Tuning an antibody Fv against the HicA toxin

The starting design is an antibody Fv that sits across a hairpin and neighbouring helices of HicA, the toxin of a toxin-antitoxin pair from Pseudomonadota. All structures and outcomes here are computed predictions, and none comes from an assay.

Target sequence: MKVRHKSTLHAVFRRPTHGGIVFAEIESLIVALGGEVREGAGSRVAFELNGSRRYLHRPHPGKDAKKYQVEEVREWFIELGVTP

Starting design: VH: DVQLQESGPSLVKPSQTLSLTCSVTGDAIDSKAWSWIRKFPGNRLEYMGYVGVMGGTFYNPSLKSRISITRDTSKNQYYLDLNSVTTEDTATYYCANGGQEYWGQGTLVTVSA VL: DIVLTQSPATLSVTPGNSVSLSCRASQSVKENLHWYQQKSHESPRLLIKYADELLSGIPSRFSGSGSGTDFTLSINSVETEDFGMYFCQQANKGSITFGGGTKLEIK

Backbone model:
């Protein structure tokens, strides 16, 4: 795992929820964890890891994930046993 | 190509710890999540748990007091330890990657006095 | 835990005929439902992931459908190599569970 992916993982777990995480860094983290990111319709993306799939929307305008999206990813990671 | 192979004893006595090794080739052990699944007599499959890329574990709640899954990056192996076994733990044990796309051949473990 | 109920338990079929296998979940698993085949003396083989996505190398006579709680594996024109056990698996949460299986056997 690269330092920057570990940094992103730490940021996803930060409390209070971090509002400045670039969505593309979360995508890069999923791939680094052995998962896949697949394009859907419009801004929709599927994150896939260990047989589990979740849908999120890429932010528009801007590049930062919304706080509720970070919270959704955090809860999903907890269910999968992914922790910093 | 990723390949997995289970190894360990085929016979374990009740109350002992069942210990199995999965040897992985074609991928680094710390690049993916790795799981253990078992199949009981009568064709029932049970997901046991996994170790993730960051080393964290998830265990089936029915086993969480007895199960440990660990890994050794230098040997490219991961392990199952199941404590305090009974005859009900007799099963074929499989290792597999986190998405269960690749499976080992399976190893039958019989728990008997 | 999410319980997966597969039916029928045993399905007898003459090769060349088509069949459908059912998997029902006790609560929604969205599309996080996968199908495996296990032949005698072999390890399970992933056939379909995410309800309807056929894995590379799996014959096109296999297909999957459904979402939420009701899922179907279909085999058009069953071949002799298709006999064996079929399992559904949900991975919607980390607490993964399998169905009890359907045995596909020659009539």
């Amino acid at each position: 795992m690269k330092v920057r992916h570990k940094s992103t993982l730490h940021a996803v777990f930060r409390r209070p929820t971090h509002g400045g995480i670039v969505f593309a860094e979360i995508e890069s983290l999923i791939v680094a964890l052995g998962g896949e990111v697949r394009e859907g319709a419009g801004s929709r993306v599927a994150f896939e890891l260990n047989g589990s799939r979740r849908y999120l929307h890429r932010p528009h305008p801007g590049k930062d994930a919304k706080k509720y999206q970070v919270e959704e990813v955090r809860e999903w990671f907890i269910e999968l046993g992914v922790t910093p | 190509d990723v390949q997995l192979q289970e190894s360990g004893p085929s016979l374990v006595k009740p109350s002992q710890t069942l210990s199995l090794t999965c040897s992985v080739t074609g991928d680094a052990i710390d690049s993916k999540a790795w799981s253990w699944i078992r199949k009981f007599p009568g064709n029932r499959l049970e997901y046991m748990g996994y170790v993730g890329v960051m080393g964290g574990t998830f265990y089936n709640p029915s086993l969480k007091s007895r199960i440990s899954i660990t890994r050794d990056t230098s040997k490219n192996q991961y392990y199952l330890d199941l404590n305090s076994v009974t005859t009900e733990d007799t099963a074929t044990y499989y290792c597999a990657n986190g998405g269960q796309e690749y499976w080992g051949q399976g190893t039958l473990v019989t728990v008997s006095a | 835990d999410i319980v997966l109920t597969q039916s029928p338990a045993t399905l007898s079929v003459t090769p060349g005929n088509s069949v459908s296998l059912s998997c029902r979940a006790s609560q929604s698993v969205k599309e996080n439902l996968h199908w495996y085949q296990q032949k005698s003396h072999e390890s399970p083989r992933l056939l379909i992931k995410y309800a309807d996505e056929l894995l590379s190398g799996i014959p096109s006579r296999f297909s999957g459908s459904g979402s939420g709680t009701d899922f179907t594996l279909s085999i058009n024109s069953v071949e002799t190599e298709d006999f064996g056990m079929y399992f559904c698996q949900q991975a919607n949460k980390g607490s993964i569970t399998f169905g009890g299986g359907t045995k596909l056997e020659i009539k």

HC and LC denote the binder's heavy and light chains, each numbered sequentially. The LC covers the hairpin: LC Y50 lies across target E48, G51, S52 and R53, LC N32 and H34 hydrogen-bond to its backbone, and LC E31 and E53 form salt bridges with target R53. On the helical side, HC V53 and M54 meet target L33, and HC Y50 hydrogen-bonds to the backbone of target L80. Each mutant is compared with the parent, the best design so far.

1. HC G56Q is expected to help. The glycine in CDR-H2 makes no steady contact, while glutamine reaches just far enough to brush target L33 and V82. Filling empty space at the rim may be useful, though such light contact is a thin explanation. This mutant becomes the parent.

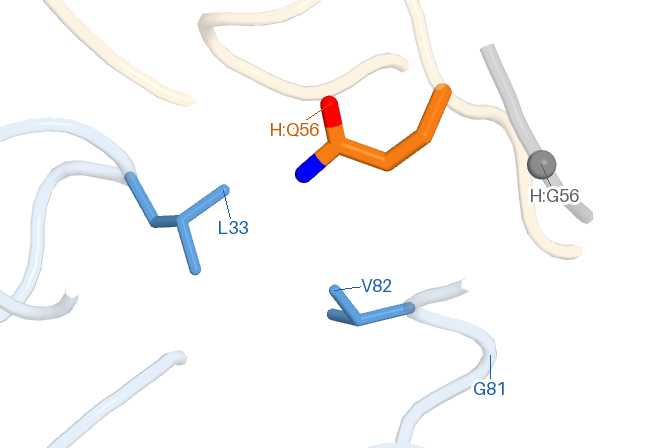
HC G56Q near target L33, G81 and V82, with the old side chain gray, the new one orange and target residues blue. Only one of the repeated predictions is pictured each time, with dashes for its possible hydrogen bonds; the text follows the consensus of the predictions, so the two can differ.

2. HC M54T/LC N92D ranks about level with the parent. The shorter threonine keeps methionine's contact with target M1 but gives up L33. In CDR-L3, aspartate turns a hydrogen bond with target R54 into a salt bridge and preserves the backbone bond. The swaps may offset each other, or neither may matter much. The parent stays.

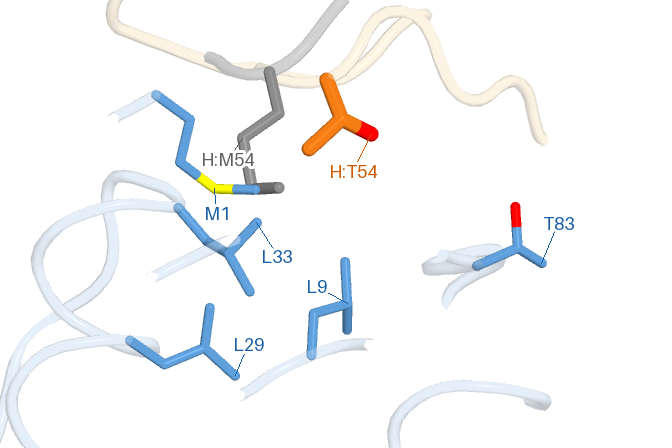
HC M54T with target M1, L9, L29, L33 and T83.

3. LC E31D/N92Y outperforms the parent in silico. In CDR-L1, aspartate forms a salt bridge with target R53, which the parent's glutamate only leans on, and it nestles against target Y55 while keeping the hydrogen bond there. Tyrosine trades asparagine's side-chain hydrogen bond with target R54 for packing, as suits an aromatic ring beside arginine. LC K30 also loses its like-charge approach to R54. The credit cannot be divided, and both swaps carry forward.

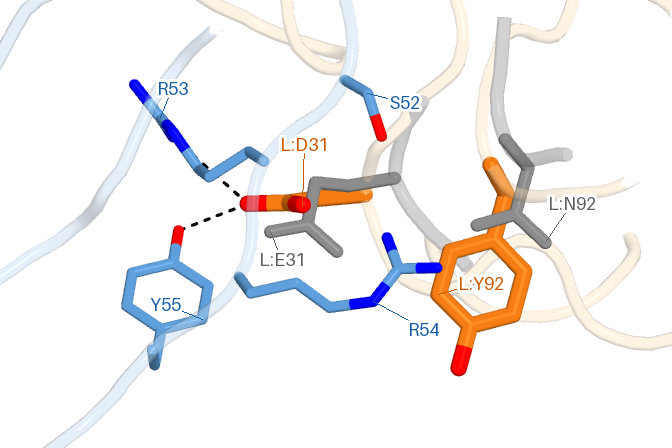
LC E31D/N92Y with target S52, R53, R54 and Y55.

4. HC M54L/LC K93R brings no predicted change. Leucine holds on to target L33 and touches M1 in place of L9, exchanging one hydrophobic neighbour for another. Arginine in CDR-L3 rests against target E79, which lysine only grazes, but the closer contact yields no net benefit. Neither swap is kept.

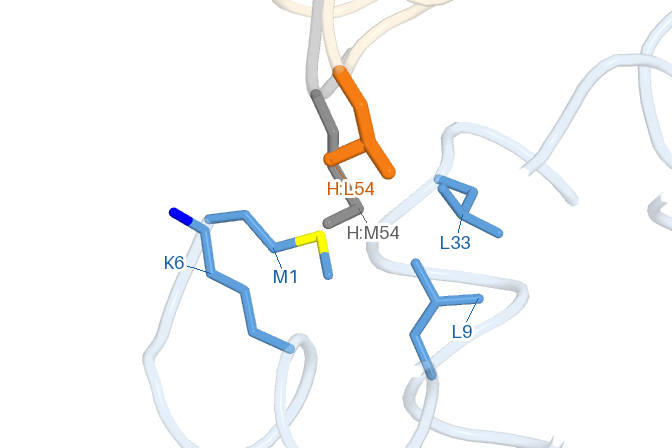
HC M54L with target M1, K6, L9 and L33.

5. LC D31Y/N32T is expected to hurt. Tyrosine makes no steady contact, forfeiting aspartate's salt bridge with target R53 and its hydrogen bond to Y55. Threonine only skims the hairpin and loses asparagine's bond to the R53 backbone. This stretch of CDR-L1 seems to rely on well-placed polar groups, though either swap could be responsible. The parent stands.

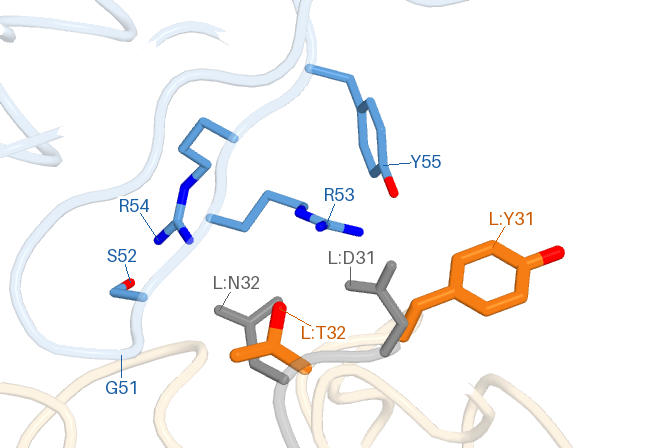
LC D31Y/N32T with target G51, S52, R53, R54 and Y55.

6. HC G99E/LC G94R ranks neither higher nor lower. Glutamate in CDR-H3, like the glycine before it, makes only glancing contact around target N50 and G51. Arginine in CDR-L3 retains the backbone hydrogen bond to target E79 and adds packing, but no salt bridge. Adding charges without pairing them appears to achieve little here, and both glycines remain.

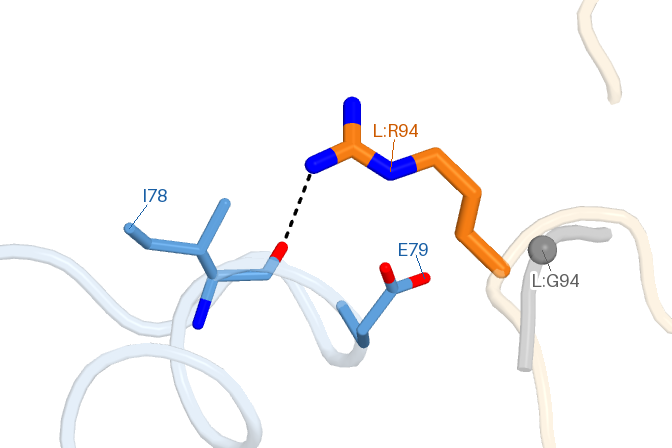
LC G94R with target I78 and E79.

7. HC A33W is a predicted gain. Alanine in CDR-H1 hardly reaches target N50. Tryptophan spreads over target L49, N50, L80 and V82 and hydrogen-bonds to the backbone of target L33. Its broad ring and single NH plausibly suit a hydrophobic patch with an available carbonyl. Elsewhere, HC G99 and LC Y92 gain backbone bonds to the hairpin, while LC G94 loses its bond to target E79. This mutant is the new parent.

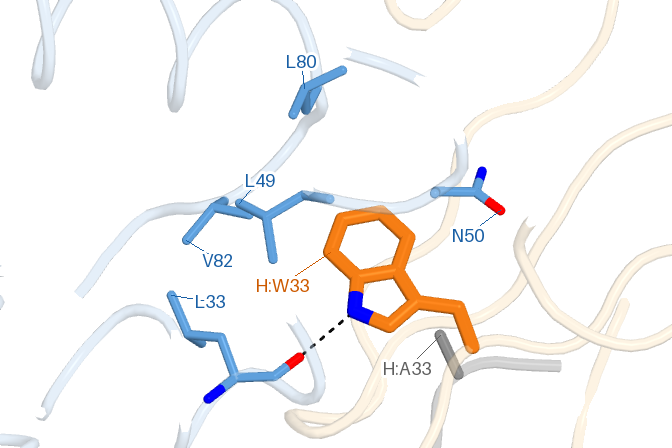
HC A33W with target L33, L49, N50, L80 and V82.

8. HC M54L, now on its own, performs much like the parent in silico. Methionine touches target M1, L9 and L33, and leucine keeps M1 and L33. The L9 contact therefore looks dispensable. Methionine is retained.

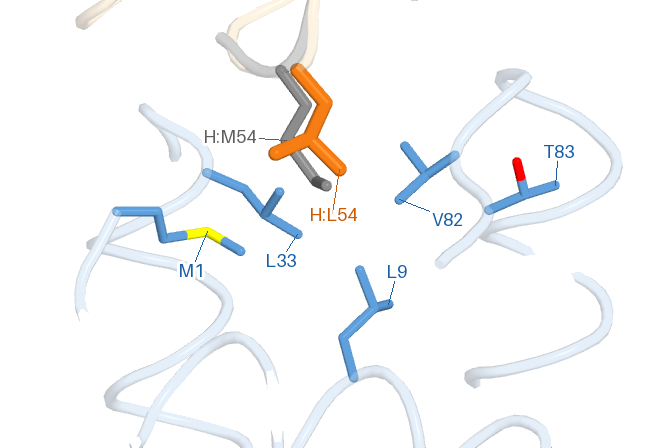
HC M54L with target M1, L9, L33, V82 and T83.

9. HC F58M/G99L leaves the ranking essentially unchanged. In CDR-H2, flexible methionine settles against target L80 and G81, whereas phenylalanine only brushes E79 and L80. Leucine meets target G51, but glycine's backbone bond to N50 disappears, as does the contact of HC Q56 with target V82. Gains and losses may cancel, and the mutant is set aside.

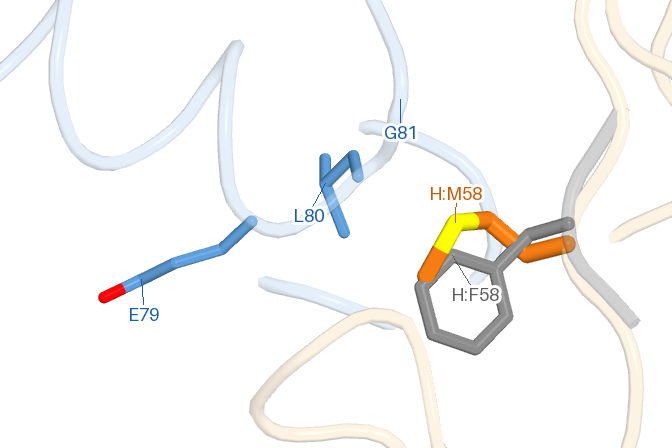
HC F58M with target E79, L80 and G81.

10. LC N32H ranks lower. Histidine reproduces asparagine's packing against target S52 and R53 and its bond to the R53 backbone, so its own contacts do not explain the result. The surroundings shift, however: LC H34 loses packing with target G51, and HC G99 loses its bond to target N50, although LC Y50 gains contact with target S52. The bulkier ring may disturb how the hairpin is seated. Asparagine stays.

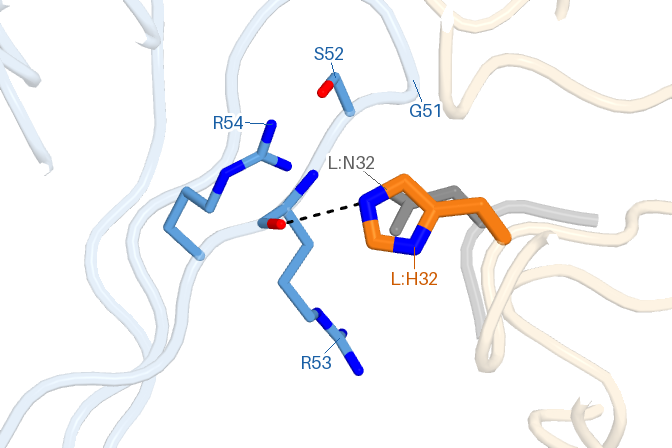
LC N32H with target G51, S52, R53 and R54.

11. HC S31G is predicted to be neutral. Serine and glycine alike make only faint contact with target G34, suggesting that this CDR-H1 side chain contributes little. HC W33 slips off target L80 without evident cost. The parent is unchanged.

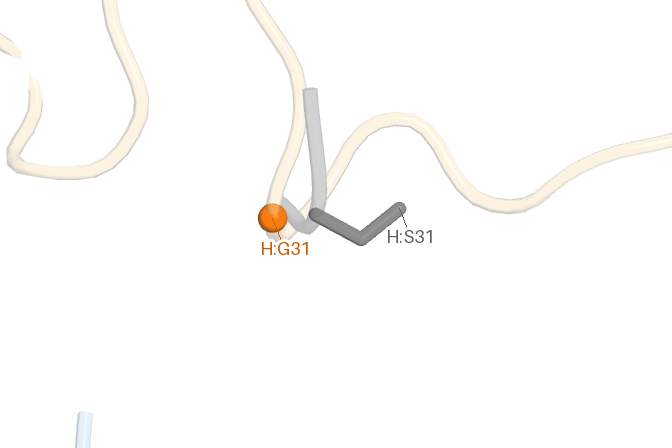
HC S31G, with no target residue close enough to be drawn.

12. HC W33K underperforms in silico. Lysine keeps only the contact with target N50, surrendering L49, L80, V82 and the bond to the L33 backbone. HC Q56 also comes away from target G81 and V82. A slender, charged side chain seems a poor substitute for a ring on this hydrophobic patch, so tryptophan remains.

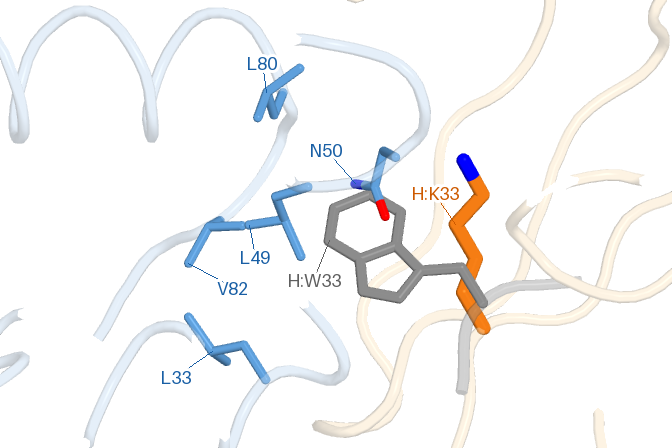
HC W33K with target L33, L49, N50, L80 and V82.

13. HC Q56D is expected to make little difference. Glutamine lies against target G81 and V82, whereas aspartate hydrogen-bonds to the backbone and side chain of target T83. This rim position apparently accepts either way of engaging the loop. Glutamine is kept.

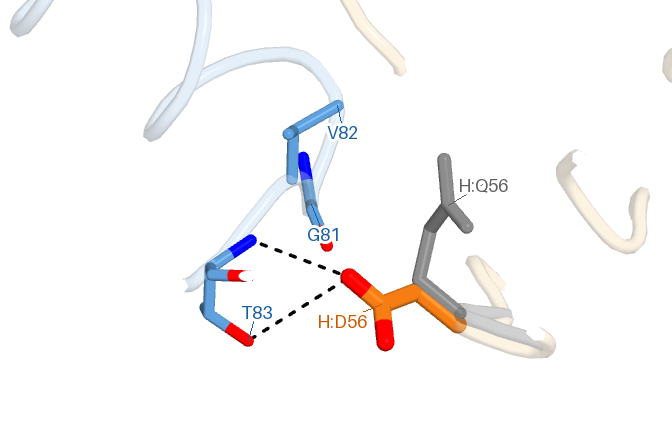
HC Q56D with target G81, V82 and T83.

14. LC Y50R is a predicted loss. Tyrosine in CDR-L2 covers target E48, G51 and R53. Arginine makes a salt bridge with E48, but abandons G51 and brings its positive charge close to R53. Repulsion and the loss of a flat packing surface probably outweigh the new ion pair. The swap is dropped.

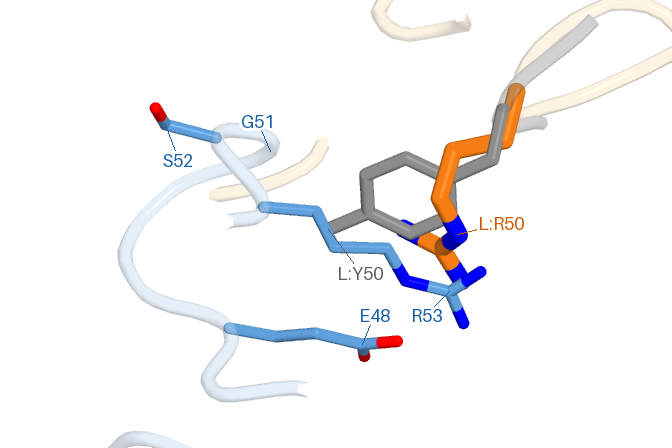
LC Y50R with target E48, G51, S52 and R53.

15. HC V53M/LC N32E ranks far lower. Methionine in CDR-H2 keeps valine's contact with target L33 and adds A32. Glutamate gains a hydrogen bond to target S52 and a salt bridge with R54, but loses asparagine's packing and backbone bond at R53. LC A91 and Y92 also lose their backbone bonds to target S52. A disrupted hairpin fit would agree with the other LC N32 mutants, but the HC swap may share the blame. Neither is adopted.

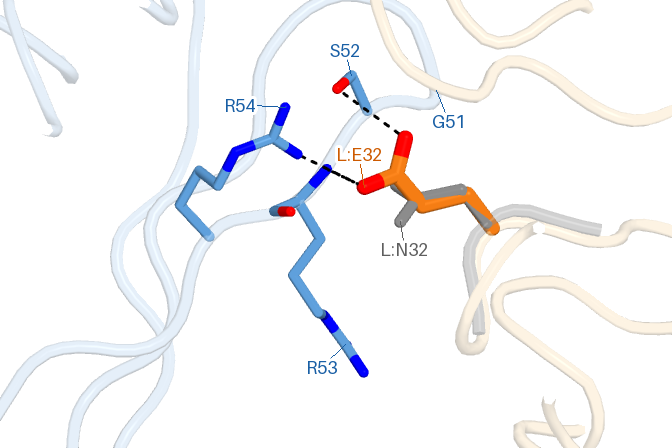
LC N32E with target G51, S52, R53 and R54.

The best design overall is mutant 7, which carries HC A33W/G56Q and LC E31D/N92Y. It ranks far higher than the start, and its interface is predicted with confidence.

Final design: VH: DVQLQESGPSLVKPSQTLSLTCSVTGDAIDSKWWSWIRKFPGNRLEYMGYVGVMGQTFYNPSLKSRISITRDTSKNQYYLDLNSVTTEDTATYYCANGGQEYWGQGTLVTVSA VL: DIVLTQSPATLSVTPGNSVSLSCRASQSVKDNLHWYQQKSHESPRLLIKYADELLSGIPSRFSGSGSGTDFTLSINSVETEDFGMYFCQQAYKGSITFGGGTKLEIK

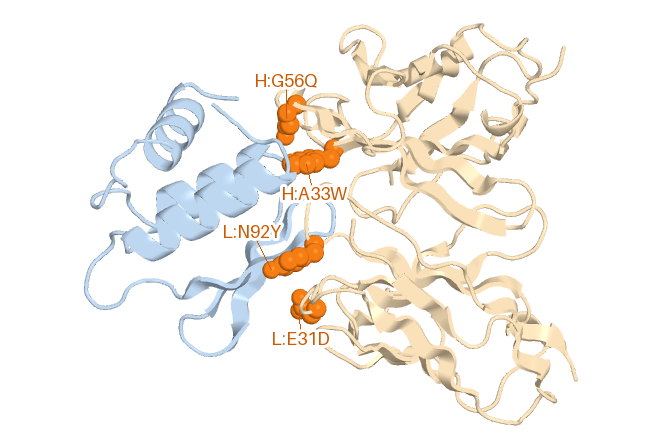
The whole final complex, with the target pale blue, the binder pale orange and the side chains that differ from the start shown as orange spheres.

The predictions favor a binder that covers this target's hydrophobic patch while gripping its hairpin. At HC 33 they favor tryptophan, which spans target L49, L80 and V82 and bonds to the L33 backbone. At HC 56, glutamine is preferred to glycine, and aspartate serves about equally well.

Along the hairpin, they favor a compact asparagine at LC 32 for the target R53 backbone and a tyrosine at LC 50 to lie across target E48, G51 and R53. They also favor, as a pair, aspartate at LC 31 beside target R53 and Y55 and tyrosine at LC 92 against target R54. HC 31 and 54 look tolerant of the swaps tried.

The predictions argue against a small or positively charged residue at HC 33, arginine at LC 50, and replacing LC N32, since every mutant that changes it ranks lower. A new salt bridge is no assurance of a predicted gain, especially when it comes at the cost of packing or backbone hydrogen bonds.